Biochemist: The target is a bacterial DUF2493 domain-containing protein: MRILITGATTWHDDEAIRRELSKLGRAGTVVTGDTPGIDALAISVARELGFEVVPMKKNRADYRAFPGEGWKGLNVRMLETGVDLVLAFHADFDTPGCARGTRHAVELAQSAGIEVRVCRS

The starting binder is a nanobody, numbered sequentially: EVQLVESGGGLVQPGRSLTLSCAASGFTIRGYLMGWYRQAPGKQRELVAAIIGRFLDYADSVKGRFTISRDNAKNSIYLQMNSLRPEDTALYYCAAFDVGPSDPDYWGQGTQVTVSS

In silico complex, binder last:
């Protein structure tokens, strides 16, 4: 099972991440981006729980394909690795004008029929 | 030799439709991020629509009006443009990006779309 974890760069609640990963009932592979907050916490918590972790970074091709919005390229590449589930952690997910990167990943996953779970708190 | 060849541009009235085609040769489009880009006079080139695998992304200004598609058997991508507006006037380019760190980008020469009364 391959899980994309995404969310707020200000996310501080590692217990929420631990709770959602523990619900899966066994280890798998966690894919993350390269930002502080959610990505850094997810790497730490997932390794603690025995998941393999695949951190990914924005690259030159992301910026060439998505000028000024390389984060979109990273989201596409993370999902294209064969993600089965997206776990999104963002307190402001429902606030207009907030959570652009998280919402982009969620909407791409939903359009592709990938299960998404959003944790706001 | 790698080529991307766009076709289907032209002069159309506002509210009408056009379909752009991009035929690739010299490589297989599967595995590439394929995209349509446009550049209006005096403006920077901007992404219109992109496709990789089953994932699609659109510029906000074209969502609901434009649709990108891919036909691997014809090694081609398409852009269906509906409800065209004067601000869609631009030179439209097809591009292919290998998402690896070192691989070259491929670009077509462009096809002009002009939306005018």

Every structure and binding outcome here is computed rather than measured.

How does glutamate in place of the binder's Asp105 rate: helpful, harmful or neutral?

Structural biologist: Helpful, by prediction, so this variant becomes the reference, the design to beat. In CDR3, Asp105 rests against the target's Arg64 and forms a salt bridge with it. Glutamate keeps only the bridge, and its extra reach may pair the charges more comfortably. The binder's Ile52 also gains contact with target Glu80.

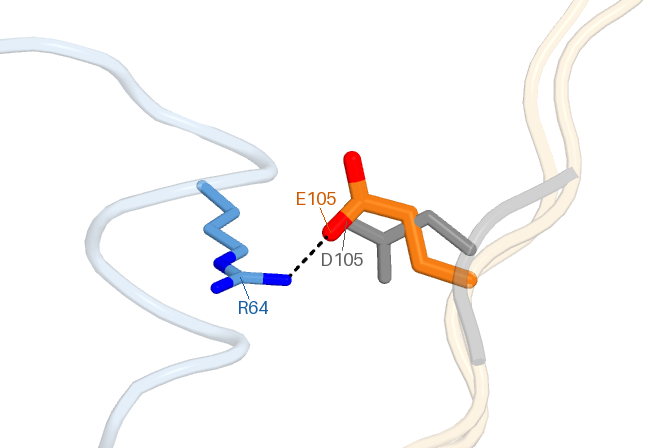
Glutamate (orange) in place of Asp105 (gray), with the target's Arg64 (blue). In every panel, a dashed line is a polar contact in that particular model; the text counts only contacts that most of the models share.

Biochemist: With glutamate in place of Phe55, does the binder become less sticky?

Structural biologist: Yes, far less in the predictions. This CDR2 ring lies against the target's Leu79, Glu80, Leu108, Ala112 and Ile114, whereas the variant has no reliable placement. A negative charge probably suits neither the hydrophobic patch nor Glu80.

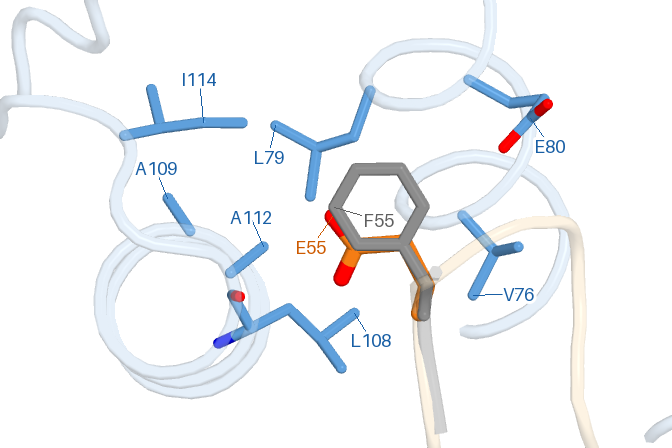
Glutamate in place of Phe55, overlaid on the earlier pose, near target Leu79, Glu80 and Leu108.

Biochemist: Does serine in place of Arg54 make a tighter or looser binder?

Structural biologist: Looser, as modelled. Arg54, in CDR2, hydrogen-bonds to the backbone of target Ala112 and leans on Ala112 and Ile114. Serine may be too short to cover that surface, though its complex is too uncertain to tell.

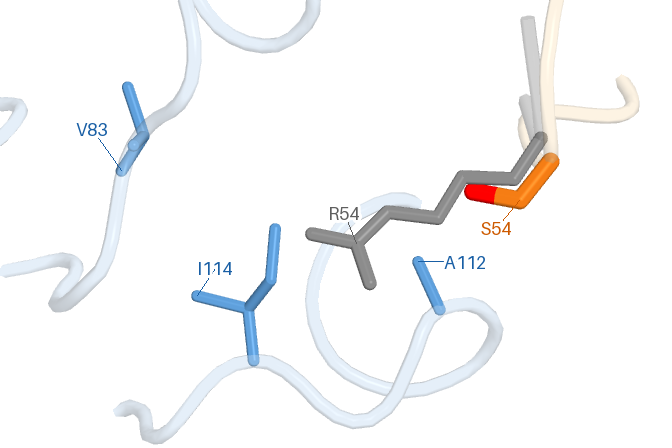
Serine in place of Arg54, with target Val83, Ala112 and Ile114.

Biochemist: Is tyrosine in place of Phe55 an improvement?

Structural biologist: No, it's a large predicted step backward, with no trustworthy bound structure. Tyrosine adds only a hydroxyl, but burying that group near the target's Leu79, Leu108 and Ile114 could strip away its water without supplying a partner.

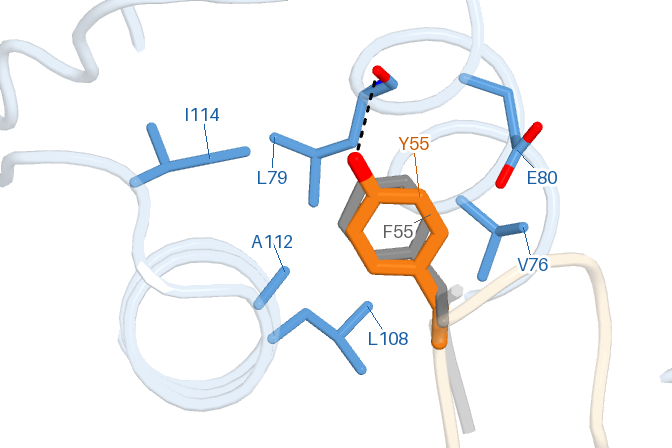
Tyrosine in place of Phe55, with target Leu79, Leu108 and Ile114.

Biochemist: Is tryptophan in place of Glu105 bad news?

Structural biologist: Yes, very bad news for predicted binding. No convincing complex emerges. A bulky, neutral ring cannot replace the salt bridge to target Arg64, and either the lost charge or the added size could be responsible.

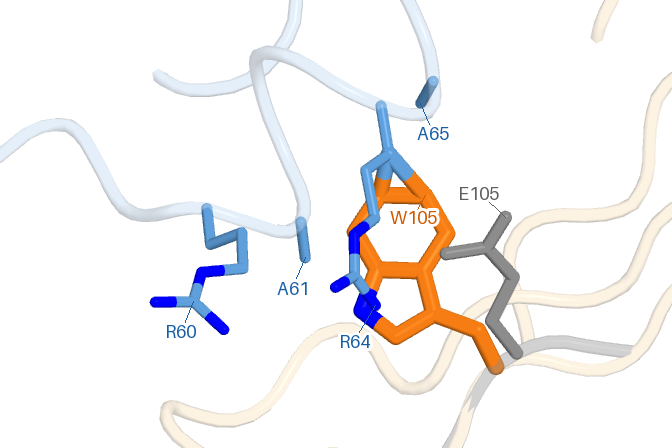
Tryptophan in place of Glu105, with target Arg60, Ala61, Arg64 and Ala65.

Biochemist: Does isoleucine in place of Phe55 help, hurt or change nothing?

Structural biologist: It's predicted to help, and joins the reference. Isoleucine keeps the target's Leu79, Glu80 and Leu108, trading Ala112 and Ile114 for Val76. A compact, branched hydrocarbon seems to fit these helices better. Elsewhere, binder Asp57 loses its salt bridge to target Lys72 but settles against His104 and Leu108, while binder Asp103 gains a backbone hydrogen bond to target Arg64.

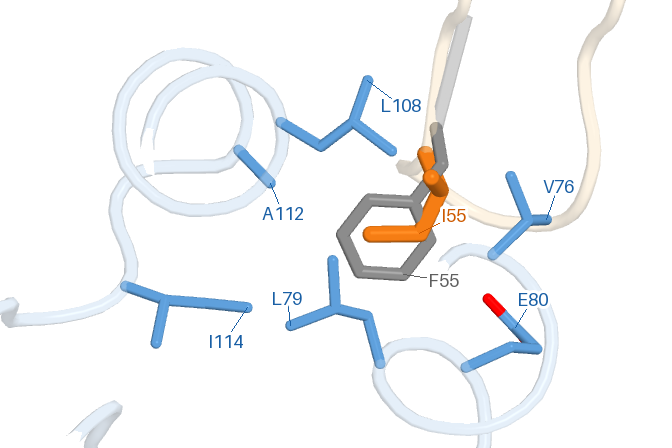
Isoleucine in place of Phe55, with target Val76, Leu79, Glu80 and Leu108.

Biochemist: Does threonine in place of Leu56 make the binder less sticky?

Structural biologist: No, it's computed to be stickier, and the mutation carries forward. Both versions of this CDR2 residue merely graze target Leu108, so the contacts don't explain the gain.

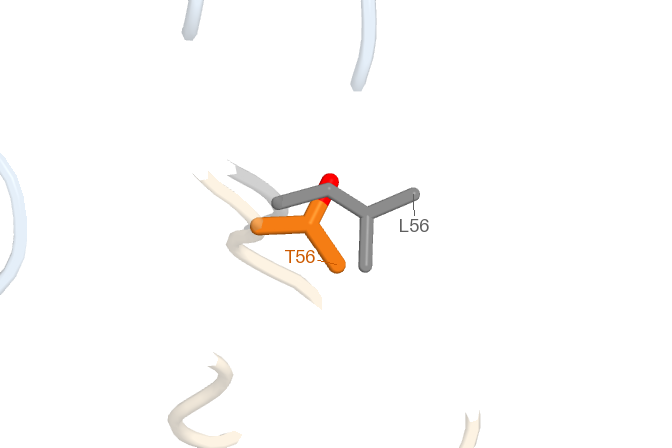
Threonine in place of Leu56, with no target residue close enough to draw.

Biochemist: Is binding tighter or looser with leucine in place of Ile52?

Structural biologist: Tighter, by prediction, making this the new reference. This CDR2 side chain still touches the target's Val76 and Glu80 and now reaches Arg77. Moving the branch farther from the backbone may let it follow the helix surface more closely.

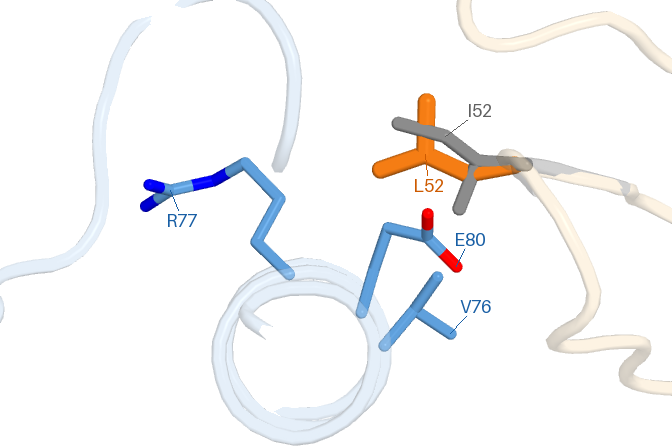
Leucine in place of Ile52, with target Val76, Arg77 and Glu80.

Biochemist: Does tyrosine in place of Asp57 improve on the reference?

Structural biologist: No, it's a computed step backward. Asp57, in CDR2, nestles against the target's Phe66, His104 and Leu108 and hydrogen-bonds to His104. Tyrosine keeps those neighbours but bonds to Lys72 instead, and binder Ala50 loses touch with Phe66. The larger side chain may disturb a close fit.

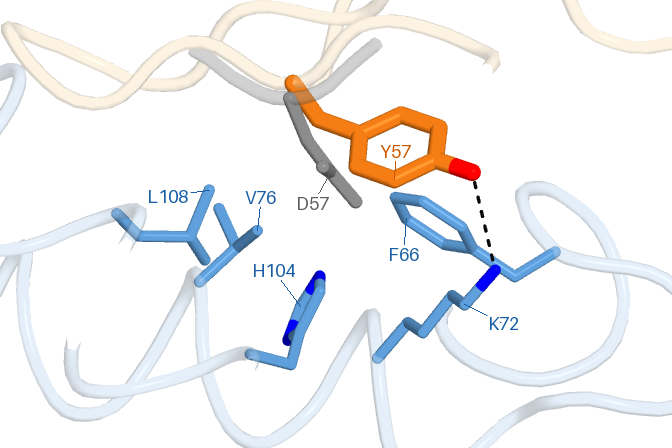
Tyrosine in place of Asp57, with target Phe66, Lys72, His104 and Leu108.

Biochemist: Is tryptophan in place of Ile55 bad for binding?

Structural biologist: Yes, the predictions say so. Tryptophan retains isoleucine's partners, adds the target's Ala112 and Ile114, and hydrogen-bonds to Glu80. Binder Asp57 regains its bridge to target Lys72, and binder Phe97 meets target Ala61. However, Asp57 no longer packs against His104 and Leu108, and binder Asp103 loses its backbone bond to target Arg64. Accommodating the ring may cost more than its extra contacts repay.

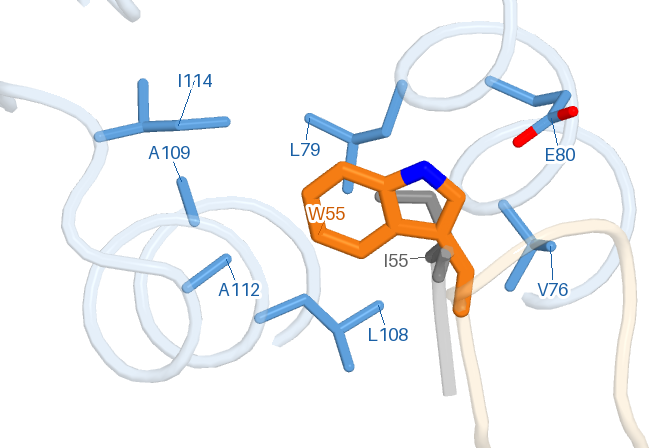
Tryptophan in place of Ile55, with target Glu80, Leu108, Ala112 and Ile114.

Biochemist: How would you rate tyrosine in place of Arg54?

Structural biologist: Neutral in the predictions, so arginine stays. In the current reference, Arg54 touches target Ile114 and makes backbone-mediated hydrogen bonds with Glu80 and Val83. Tyrosine instead rests on Ala112, and binder Glu105 loses some packing against target Arg64. Those hydrogen bonds appear dispensable.

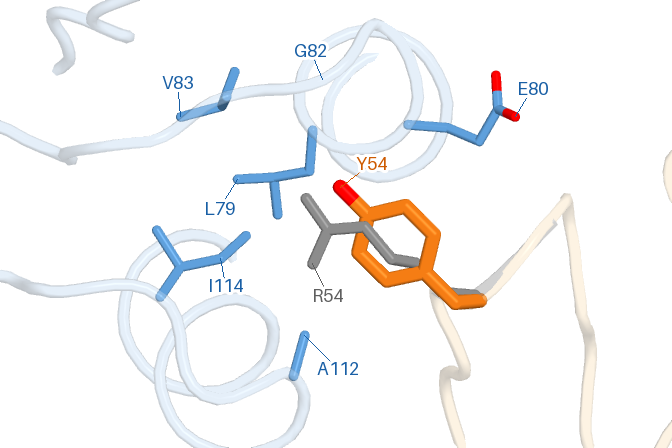
Tyrosine in place of Arg54, with target Glu80, Val83, Ala112 and Ile114.

Biochemist: With glutamate in place of Asp57, is the binder less sticky?

Structural biologist: Yes, less sticky as modelled. Glutamate keeps contact with target Phe66 and the hydrogen bond to His104, and adds a salt bridge to Lys72. It loses Leu108, though, and binder Glu105 packs less against target Arg64. Since the charge is unchanged, aspartate's shorter length probably matters.

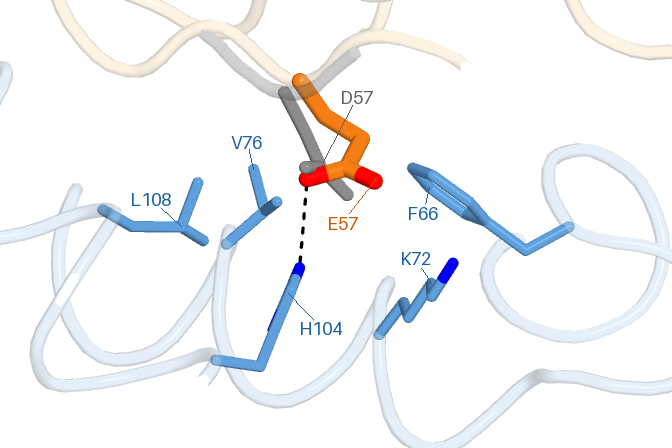
Glutamate in place of Asp57, with target Phe66, Lys72, His104 and Leu108.

Biochemist: Does arginine in place of Asp57 tighten or loosen binding?

Structural biologist: It's expected to loosen it greatly, and no dependable arrangement is found. A long, positive side chain could crowd aspartate's spot beside the target's Phe66 and His104 while repelling Lys72.

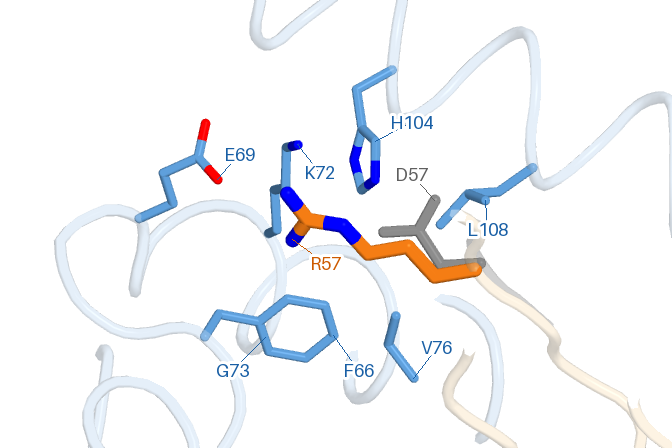
Arginine in place of Asp57, overlaid on the earlier pose, near target Phe66, Lys72 and His104.

Biochemist: Is aspartate in place of Leu52 an improvement?

Structural biologist: No, it's a major predicted setback, leaving the binder's position uncertain. Leucine covers the target's Val76, Arg77 and Glu80. Aspartate offers less hydrocarbon surface and would probably bury a charge beside Val76 and the like-charged Glu80.

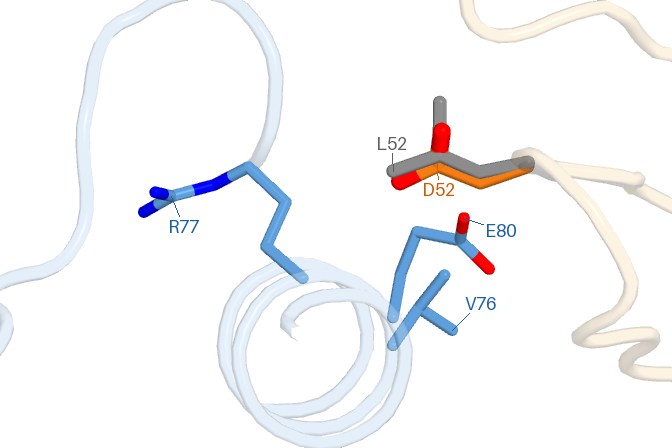
Aspartate in place of Leu52, overlaid on the earlier pose, near target Val76, Arg77 and Glu80.

Biochemist: Is glutamate in place of Leu52 bad news?

Structural biologist: Yes, computed binding is far worse, again without a credible complex. Extra length doesn't rescue the acid, even with target Arg77 nearby, suggesting that this spot rewards nonpolar packing.

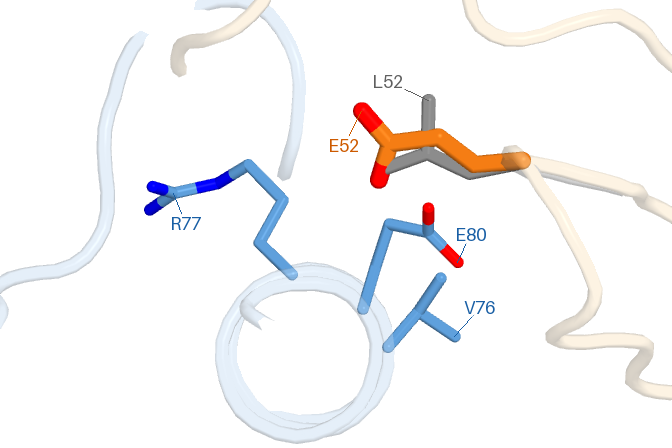
Glutamate in place of Leu52, overlaid on the earlier pose, near target Val76, Arg77 and Glu80.

Biochemist: Is tyrosine in place of Asp103 helpful, harmful or neutral?

Structural biologist: Helpful, as predicted, and it enters the reference. Asp103, in CDR3, forms salt bridges with the target's Arg60 and Arg64, plus a backbone hydrogen bond to Arg64. Tyrosine exchanges these for packing against Asn59, Arg60 and Ala61. Water competes with exposed salt bridges, so a broad ring covering the surface may be worth more.

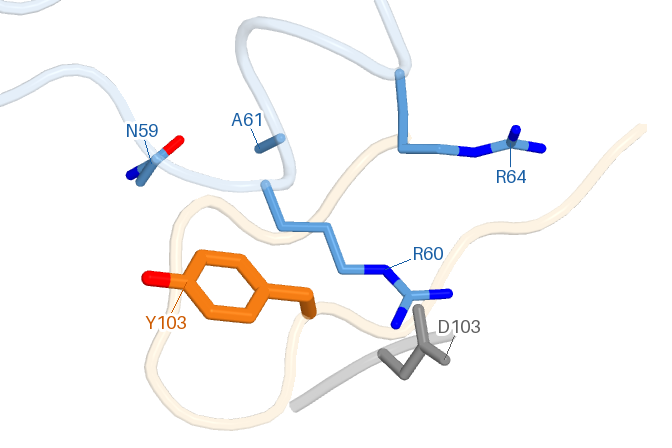
Tyrosine in place of Asp103, with target Asn59, Arg60, Ala61 and Arg64.

Biochemist: Does leucine in place of Thr56 reduce stickiness?

Structural biologist: No, it's predicted to be about equally sticky, so threonine remains. Either residue only brushes target Leu108. Threonine's earlier advantage doesn't show in this background, and the contacts don't say why.

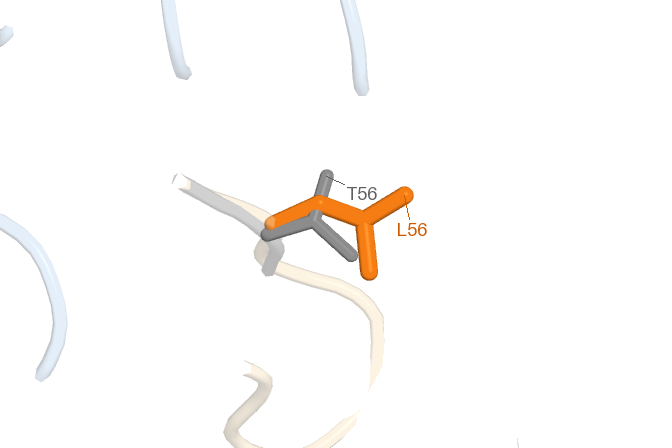
Leucine in place of Thr56, with no target residue close enough to draw.

Biochemist: Is the variant with methionine in place of Arg54 tighter or looser?

Structural biologist: Neither; modelled affinity roughly matches the reference, which keeps arginine. Methionine preserves the backbone hydrogen bond to target Glu80 but loses arginine's contact with Ile114 and its bond to the Ala112 backbone. With tyrosine also tolerated and serine worse in an earlier background, size may matter more than charge.

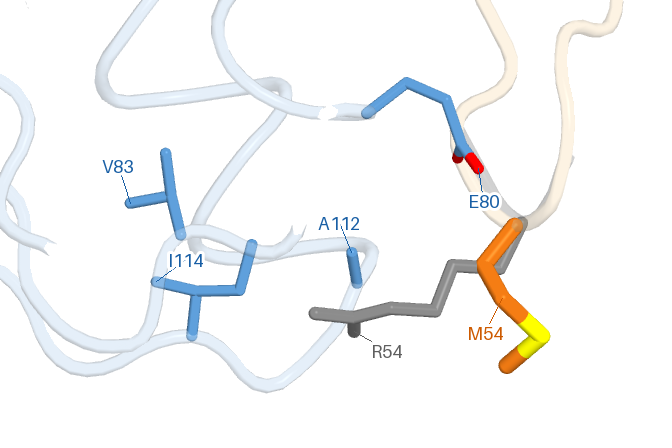
Methionine in place of Arg54, with target Glu80, Val83, Ala112 and Ile114.

Biochemist: Which variant is best overall?

Structural biologist: The one combining Leu52, Ile55, Thr56, Tyr103 and Glu105. It's predicted to bind far better than the start, with a confidently modelled interface.

Its sequence is: EVQLVESGGGLVQPGRSLTLSCAASGFTIRGYLMGWYRQAPGKQRELVAAILGRITDYADSVKGRFTISRDNAKNSIYLQMNSLRPEDTALYYCAAFDVGPSYPEYWGQGTQVTVSS

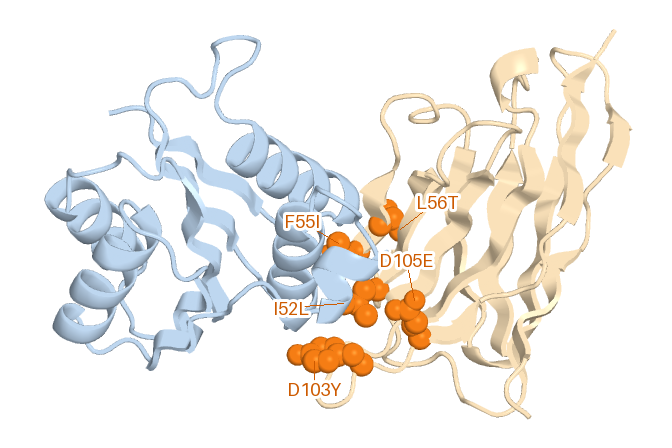
The whole final complex, with the target pale blue, the binder pale orange and side chains that differ from the start as orange spheres.

Biochemist: What does this target want from a binder?

Structural biologist: In CDR2, the predictions favor leucine at 52 and isoleucine at 55, aliphatic side chains covering the target's helical surface around Val76, Glu80 and Leu108. They favor a short acid at 57, hydrogen-bonded to target His104. Position 54 accepts several large residues, and the preference at 56 is uncertain.

In CDR3, they favor tyrosine at 103, over target Asn59 through Ala61, and glutamate at 105, paired with target Arg64. The binder's Leu33, Tyr37, Leu47, Ala50 and Phe97 also gather around target Ala65 and Phe66, though no variant tests them.

The predictions argue against acids at 52, glutamate or aromatic rings at 55, serine at 54, longer side chains at 57 and tryptophan at 105. Overall, they seem to reward a well-fitting side chain more than an additional salt bridge or hydrogen bond.